The target is a blue (type 1) copper domain-containing protein from Pleosporales.

Target sequence: MRFSLFTAATAALAGSAAAVDHLVVVGNNSKLIFEPANITAAEGDTVTFKFWPKSHSVAQAAFAKPCEPMQDGFWSGFIPSEKGAAATTFMVNITNASQPLWFYCSRAEHCQDGMVGVINAPTSGQKTLAAFMKAAANATNNTSPVTTAGAGGMLMNGTTMNGTAGTGAASMMSASNYALGTVAIGMLASFML

Starting minibinder sequence: LAEEFRQLGRDFFAFQQSMNKRYRALRKKGDKAGLDRLKAYDARRLAQFFARYEELERRARAQ

This is the structural model for those sequences.
Amino acid sequence: MRFSLFTAATAALAGSAAAVDHLVVVGNNSKLIFEPANITAAEGDTVTFKFWPKSHSVAQAAFAKPCEPMQDGFWSGFIPSEKGAAATTFMVNITNASQPLWFYCSRAEHCQDGMVGVINAPTSGQKTLAAFMKAAANATNNTSPVTTAGAGGMLMNGTTMNGTAGTGAASMMSASNYALGTVAIGMLASFML
Amino acid sequence: LAEEFRQLGRDFFAFQQSMNKRYRALRKKGDKAGLDRLKAYDARRLAQFFARYEELERRARAQ
């Protein structure tokens, strides 16, 4: 048996660390874009969205309905940052690499202005990122999901290893998305009295 | 102070939802000049929300 067993054993030993995390920068340098906007990810990989000023989001859409939330799709919530990248990030697990995941920013007119993307776009046919972006430009609406922020993924704060950390350093918008952070501040004040 | 942070968060969420409705209405009308004015207003209001947050954060650190 050549190296196939060693490769399998090596993969098993690195199993938790073998998954690739794909970083997507959201709104860098005041541009209304995801960078990269077209991601190829394997099953077991993660995609982490890092948010830049001033206020952005990522929401899942159906290809045919850009700028509108897909039922049961992922939703980061609105993630504000005044200067530099927000401490809060949003991570999505890739459970089926054969299924395209289309997404957009649900803030203002960002979706119509081209702030869209795709994970695992089809390799042939008419369902392309360019087609999705063109349809987005013609959308009348840009609507947010009404689900809880972080649905379909995990909000994290300053770490990629601990999903519970995403509530501790949340910005002003997080009172609706991260009520525990505001409560934690009040609780600390109470303990110190 | 905790309630002031919670109120700021509620105000910010309501602001963003209101802005998205206003953007939608102006886009549907094709009012490009109105959209440009709304973008300027949006930027000013975001700056005000950030200033409110900074003030609350300064007060929290001083406790």
């Amino acid at each position: 048996m050549r190296f196939s067993l060693f490769t399998a054993a090596t993969a098993a030993l690195a199993g938790s660390a073998a998954a690739v995390d794909h970083l997507v920068v959201v709104g860098n340098n005041s541009k209304l874009i995801f960078e990269p906007a077209n991601i190829t990810a394997a099953e077991g990989d993660t995609v982490t969205f890092k948010f830049w000023p001033k206020s952005h989001s990522v929401a899942q859409a159906a290809f045919a309905k850009p700028c509108e939330p897909m039922q049961d799709g992922f939703w980061s919530g609105f993630i504000p940052s005044e200067k530099g990248a927000a401490a809060t990030t949003f991570m999505v697990n890739i459970t089926n690499a054969s299924q395209p995941l289309w997404f957009y920013c649900s803030r203002a007119e960002h979706c119509q202005d081209g702030m869209v993307g795709v994970i695992n776009a089809p390799t042939s046919g008419q369902k392309t990122l360019a087609a999705f972006m063109k349809a987005a430009a013609n959308a009348t609406n840009n609507t947010s999901p009404v689900t809880t922020a972080g649905a379909g993924g995990m909000l994290m704060n300053g770490t990629t290893m601990n999903g519970t950390a995403g509530t501790g350093a949340a910005s002003m918008m997080s009172a609706s998305n991260y009520a525990l952070g505001t409560v934690a501040i009040g609780m600390l004040a109470s303990f110190m009295l | 102070l905790a309630e002031e942070f919670r109120q700021l968060g509620r105000d910010f969420f309501a602001f963003q939802q209101s802005m998205n409705k206003r953007y939608r209405a102006l886009r549907k009308k094709g009012d490009k000049a109105g959209l440009d004015r709304l973008k300027a207003y949006d930027a000013r209001r975001l700056a005000q929300f950030f200033a409110r947050y900074e003030e609350l954060e300064r007060r929290a650190r001083a406790q």

All structures and binding effects here are computed estimates that await testing at the bench.

## Design 1: F5K

Problem: Could F5K give the starting binder a tighter hold on the target?

Solution: No, the predicted hold stays similar. Position 5 lies in the binder's first helix, where neither phenylalanine nor lysine keeps a lasting contact with the target. That may be why such a large change in chemistry is tolerated, although the binder shifts its position. The starting sequence remains the best design so far.

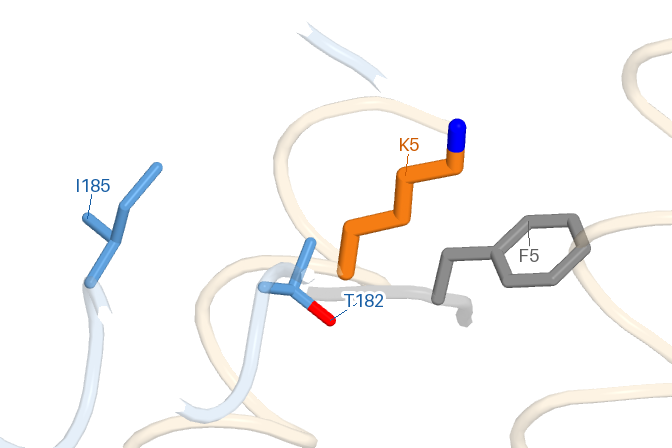
F5K near target T182 and I185, with the old side chain in gray, the new one in orange and target residues in blue. These views use one predicted model apiece and draw its polar contacts as dashes; the description keeps to bonds found in a majority of the models.

## Design 2: R27F

Problem: Is the R27F variant a gain or a loss for binding, in your view?

Solution: A large predicted loss. Binder R27, in the first helix, forms a salt bridge with target E109, rests against target Q112 and hydrogen-bonds to the backbone of target A137. Phenylalanine offers neither a charge nor a side-chain hydrogen-bond donor, which probably explains why the variant cannot be placed reliably on the target. R27 stays.

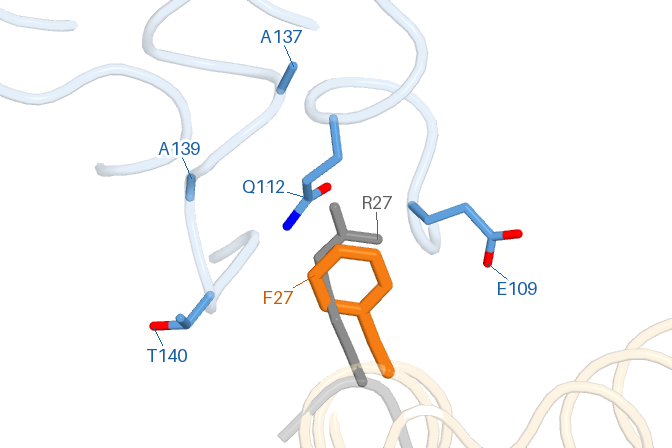
R27F with target E109, Q112, A137, A139 and T140.

## Design 3: N20T

Problem: Is the N20T variant worth pursuing for binding?

Solution: No, it is predicted to bind worse. From the first helix, binder N20 hydrogen-bonds to the target backbone at S106 and A108. With threonine, the bound arrangement becomes uncertain. Threonine is also polar, but its shorter, branched side chain may be unable to reach the same backbone groups.

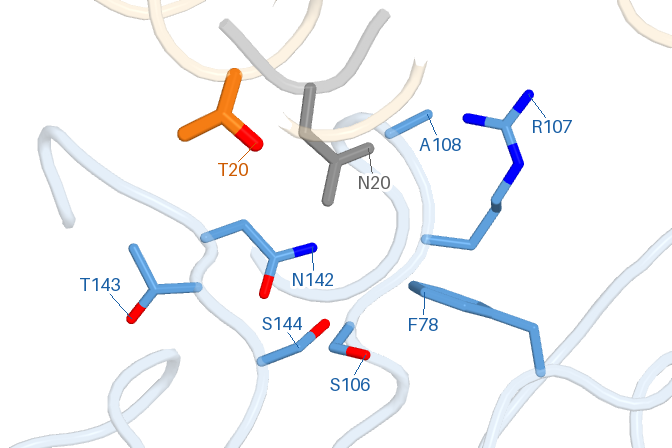
N20T among target residues including S106, R107, A108 and N142.

## Design 4: F50R

Problem: Assume F50R is introduced. Is binding to the target predicted to drop?

Solution: Yes, it is predicted to drop sharply. F50, in the binder's second helix, lies against target K54, P80, S81 and E82. Arginine leaves no dependable model of the complex. It could in principle pair with target E82, but a flexible, charged chain seems a poor substitute for a flat, nonpolar ring here.

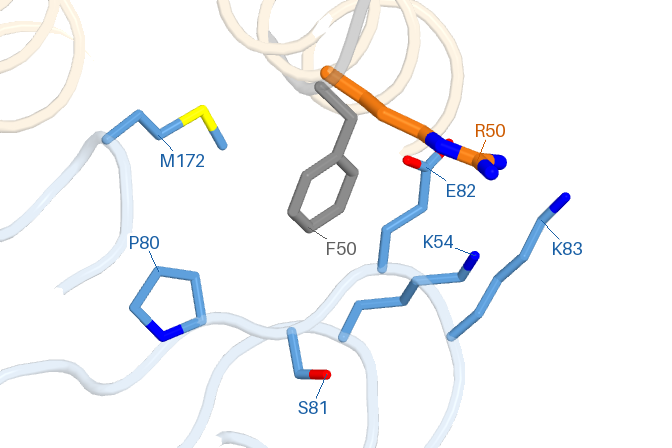
F50R laid onto the earlier design's pose, near target K54, P80, S81 and E82.

## Design 5: F49V

Problem: Should I expect F49V to leave binding to the target intact, or change it?

Solution: Expect it to stay about intact. Although it neighbors F50 in the binder's second helix, position 49 has no consistent target partner as either phenylalanine or valine. The binder moves, but this ring appears dispensable. With no clear gain, the swap is not kept.

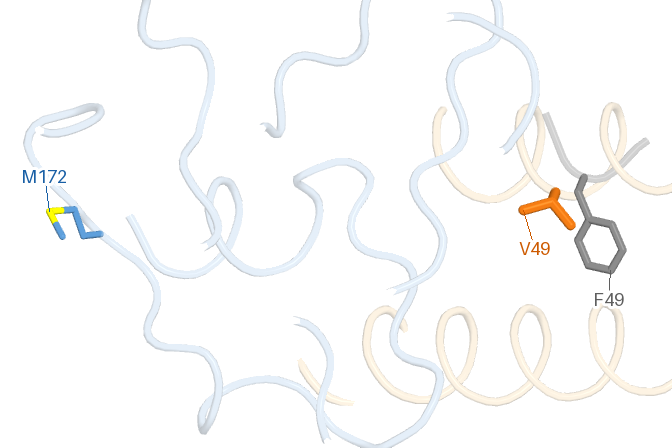
F49V with target M172.

## Design 6: F50Y

Problem: Could F50Y give the binder a tighter hold on the target?

Solution: No, the predicted hold is looser. Tyrosine retains the ring that meets target K54, P80, S81 and E82 and adds only a hydroxyl, yet the binder's placement becomes doubtful. The hydroxyl may crowd the patch or be costly to bury. The loss is smaller than with arginine, consistent with a preference for a nonpolar side chain.

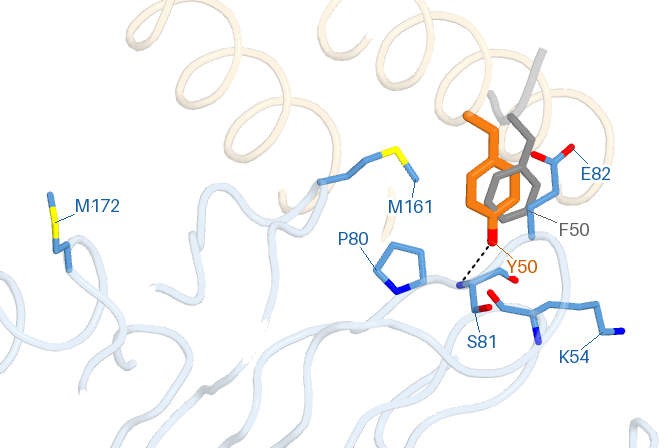
F50Y beside target residues including K54, P80, S81 and E82.

## Design 7: L35M

Problem: Would you call L35M a gain or a loss for binding?

Solution: Seemingly neither; the prediction is a wash. L35, in the binder's second helix, only grazes target E109. Methionine settles against that residue more fully as the binder shifts, but extra nonpolar contact with a charged residue apparently adds little. Leucine stays.

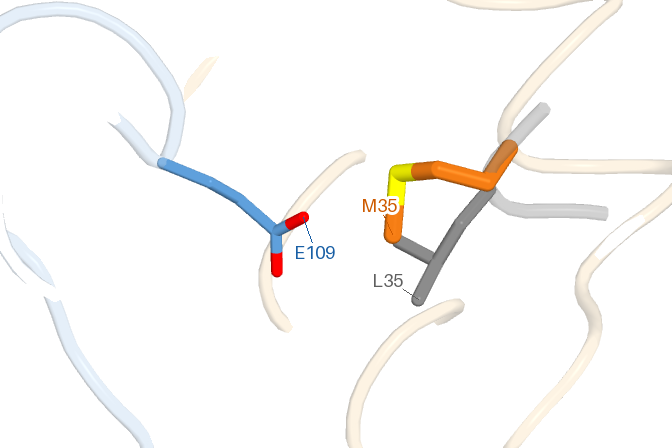
L35M next to target E109.

## Design 8: Y23N

Problem: Is Y23N worth pursuing for binding?

Solution: No, it is predicted to bind far worse. Y23, in the binder's first helix, leans on target A108 and E109. With asparagine there is no trustworthy bound structure to inspect. A likely reason for the loss is that a small amide cannot cover the surface that the aromatic ring does.

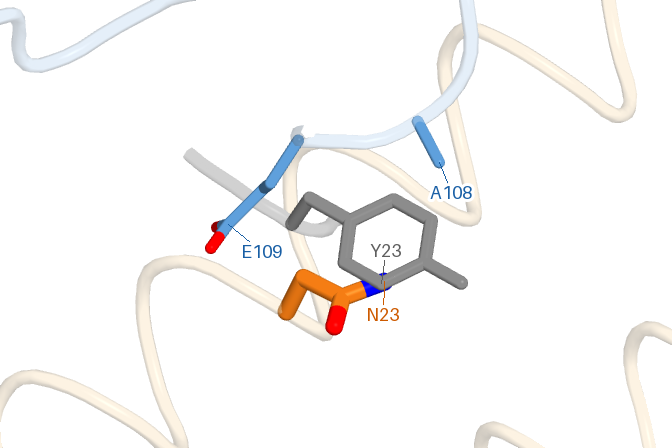
Y23N with target A108 and E109.

## Design 9: Y23Q

Problem: Assume Y23Q is introduced instead. Is binding predicted to drop?

Solution: Yes, it is predicted to fall far below the best design so far. Glutamine is longer than asparagine, but the binder again finds no reliable position. Together, these swaps suggest that the target surface at A108 and E109 needs the breadth of tyrosine's ring more than it needs a polar group.

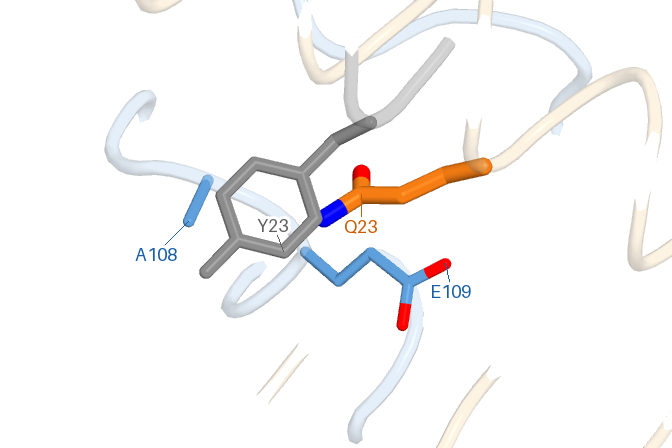
Y23Q beside target A108 and E109.

## Design 10: Y53H

Problem: Should I expect Y53H to leave binding intact, or change it?

Solution: Expect a change for the better. Y53, in the binder's second helix, has no lasting target contact, whereas histidine rests against target M161 in a shifted pose. The smaller, more polar ring may let the helix settle more comfortably, though the new contact cannot be separated from the overall movement. Y53H is carried forward in the best design so far.

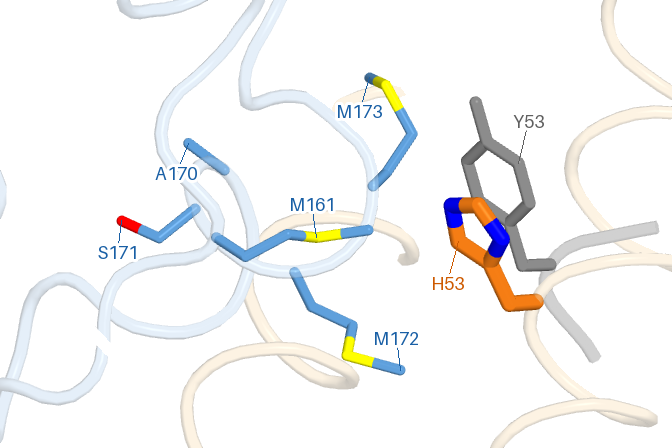
Y53H with target M161 and A170 through M173.

## Design 11: K39Q

Problem: Could adding K39Q tighten the binder's hold?

Solution: No, the predicted hold is much looser. K39, in the binder's second helix, only brushes target E109, yet glutamine leaves the bound arrangement in doubt. So light a contact does not explain so large a loss. Lysine's positive charge may attract the glutamate from a distance or help stabilize the binder itself.

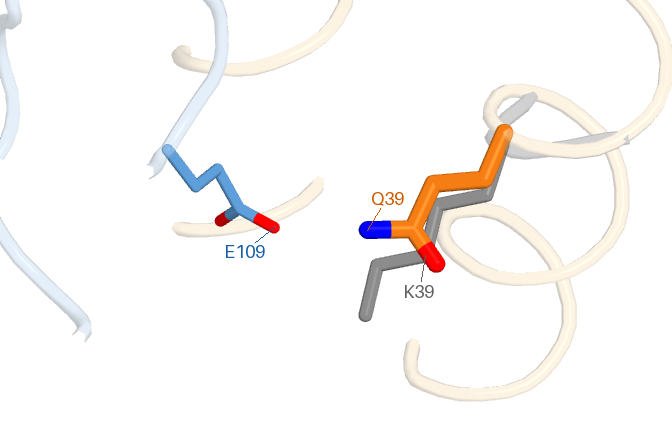
K39Q laid onto the earlier design's pose, with target E109.

## Design 12: F13K

Problem: In your view, is F13K a gain or a loss for binding?

Solution: A large loss, by prediction. In the best design so far, F13 on the first helix nestles against target F78 and T164. The lysine variant has no convincing placement. It probably loses a favorable contact between aromatic rings while bringing a charge up to a largely nonpolar surface.

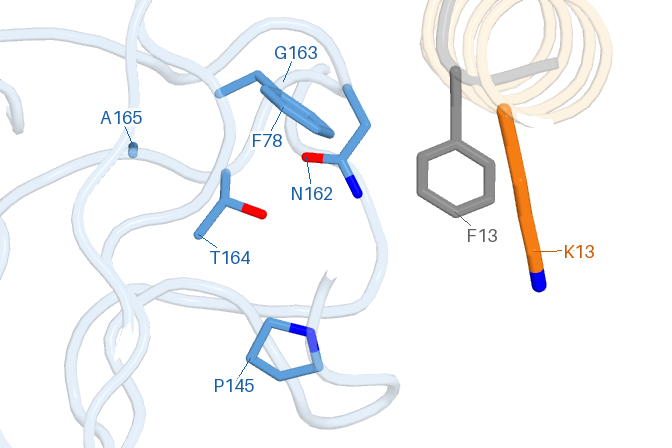
F13K among target residues including F78, P145 and T164.

## Design 13: R24A

Problem: Is the R24A variant worth pursuing for binding?

Solution: Yes, it is predicted to bind far better. Position 24, in the binder's first helix, touches target N141 as either arginine or alanine. With alanine the binder shifts, and its L46 comes against target R107. Removing a long, charged side chain may allow a closer fit, and alanine also favors helix formation. Y53H+R24A becomes the best design so far.

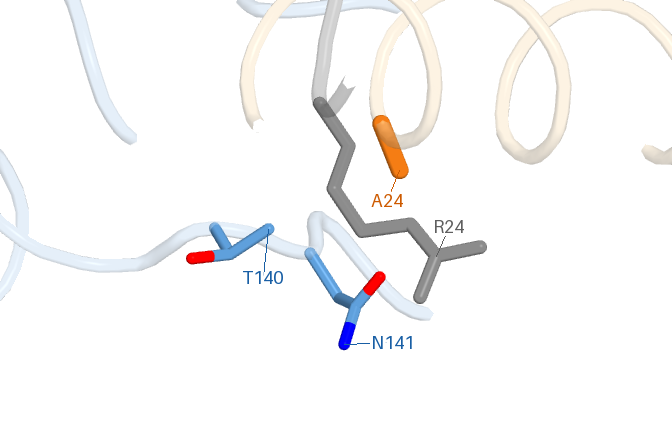
R24A with target T140 and N141.

## Design 14: E57M

Problem: Suppose E57M is added. Is binding predicted to drop?

Solution: No, it is predicted to stay level. E57, late in the binder's second helix, has no regular partner on the target. Methionine reaches target Y178 as the pose changes, but this contact lies outside the main site and seems to add little. The swap is not carried forward.

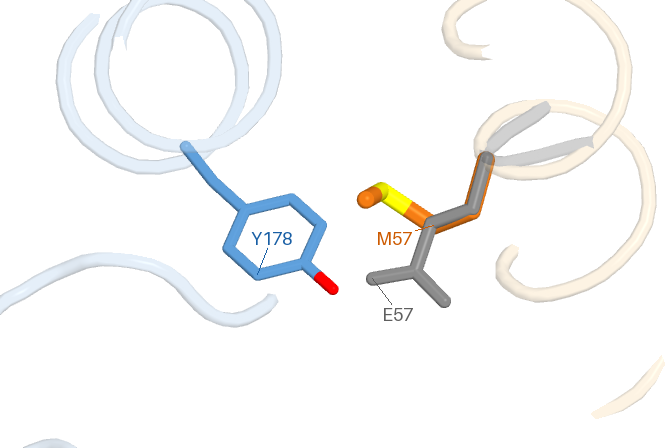
E57M near target Y178, with the old binder laid onto the new pose.

## Design 15: R27P

Problem: Should I expect R27P to leave binding intact, or change it?

Solution: Expect a change, much for the worse. Binder R27 now pairs with target E109, lies along target Q112 and T140, and hydrogen-bonds to the target backbone at A137 and A139. Proline keeps none of this and may also distort the helix. As the binder moves, its L46 leaves target R107, and a new hydrogen bond from its Q17 to target S144 does not make up the difference.

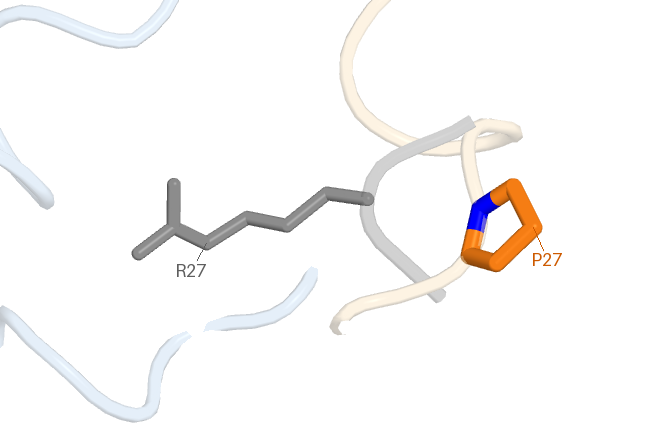
R27P with the old binder laid onto the new pose and no target residue close enough to draw.

## Design 16: R27K

Problem: Could R27K give the binder a tighter hold?

Solution: No, the modelled hold is looser. Lysine keeps the positive charge but touches only target T140, losing the salt bridge and the backbone hydrogen bonds. In the shifted pose, binder K28 leaves target T140, while binder Q17 bonds to target S144. Charge alone seems insufficient: arginine's broad guanidinium group can serve several partners in a way that lysine's amine apparently cannot.

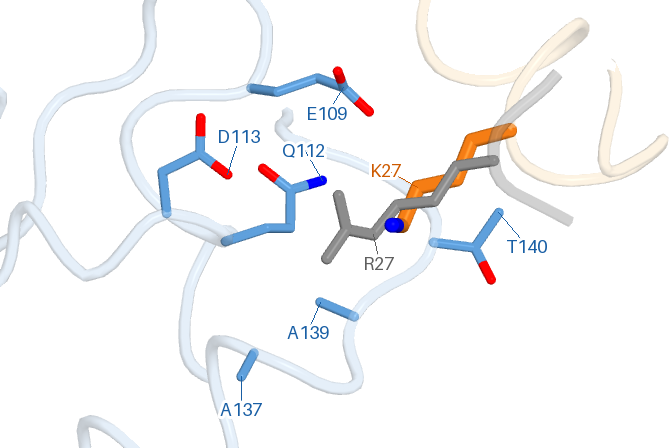
R27K with target E109, Q112, D113, A137, A139 and T140.

## Design 17: Q16E

Problem: Would you judge Q16E a gain or a loss for binding?

Solution: A predicted gain. Q16, in the binder's first helix, hydrogen-bonds to target S55 and R107 and sits against target F78 and R107. Glutamate has nearly the same shape, keeps the packing and the bond to S55, and forms a salt bridge with R107, the likely source of the gain. The binder also shifts, so that its Q17 bonds to target S144 and its L46 leaves target R107. Q16E joins the best design so far.

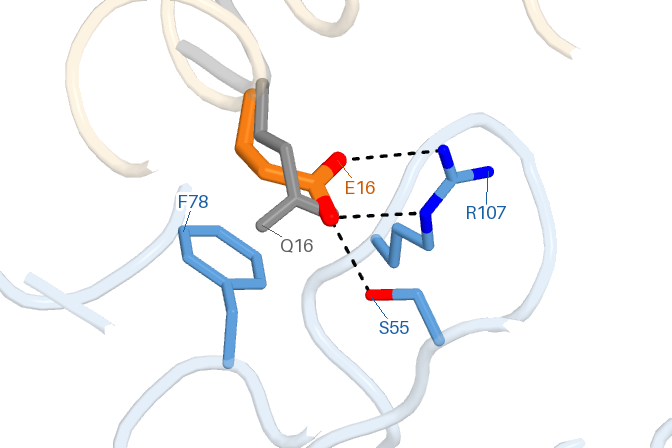
Q16E with target S55, F78 and R107.

## Design 18: F50L

Problem: Is the F50L variant worth pursuing for binding?

Solution: No, it is predicted to bind worse. Leucine still meets target P80, S81 and E82 but no longer reaches target K54. In the adjusted pose, binder F12 gains contact with target F78, and binder L46 with target K54 and S55. Meanwhile, binder R27 loses target T140 and its backbone bond to target A139. Being nonpolar seems not to be enough at position 50, where the ring's size and shape may help seat the whole binder.

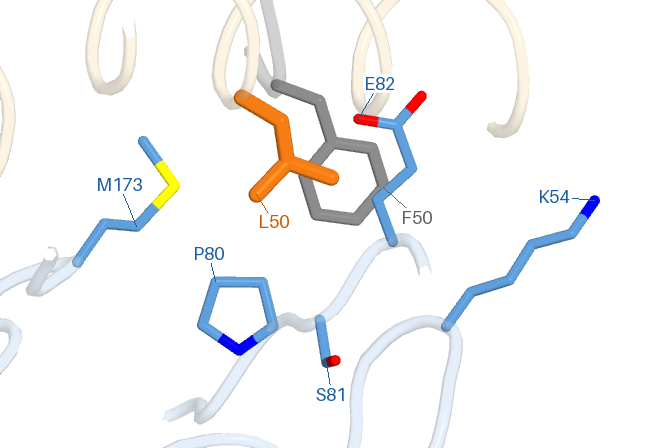
F50L with target K54, P80, S81, E82 and M173.

## What the target wants

The best design overall is Q16E+R24A+Y53H, which is predicted to bind far better than the start and has a confidently modelled interface.

Final sequence: LAEEFRQLGRDFFAFEQSMNKRYAALRKKGDKAGLDRLKAYDARRLAQFFARHEELERRARAQ

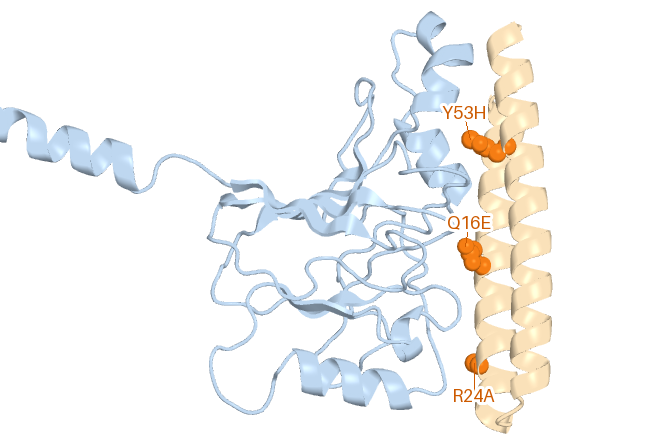
The whole final complex, with the target in pale blue, the binder in pale orange and the Q16E+R24A+Y53H side chains as orange spheres.

The predictions favor a binder whose first helix does most of the work against a site made largely of loops. Charges should complement the target's: binder E16 and D42 pair with target R107, and binder R27 with target E109. The target's exposed backbone calls for hydrogen-bonding groups of suitable reach, supplied by asparagine at binder position 20 and arginine at 27. Binder Q17 adds a bond to target S144, though that bond also appears in variants that fare worse.

The predictions also favor aromatic rings around these polar contacts: binder F13 against target F78 and V146, binder Y23 against target A108 and E109, and binder F50 against target K54 and P80 through E82. Small alanine is preferred to arginine at binder position 24. Histidine is preferred to tyrosine at 53, and lysine to glutamine at 39, although neither has a steady contact in the final interface to explain why.

The swaps tried at binder positions 5, 35, 49 and 57 make little predicted difference. Those to avoid remove the rings at 13, 23 or 50, neutralize K39, or replace N20 or R27. Even conservative swaps such as F50Y and R27K are predicted to weaken binding.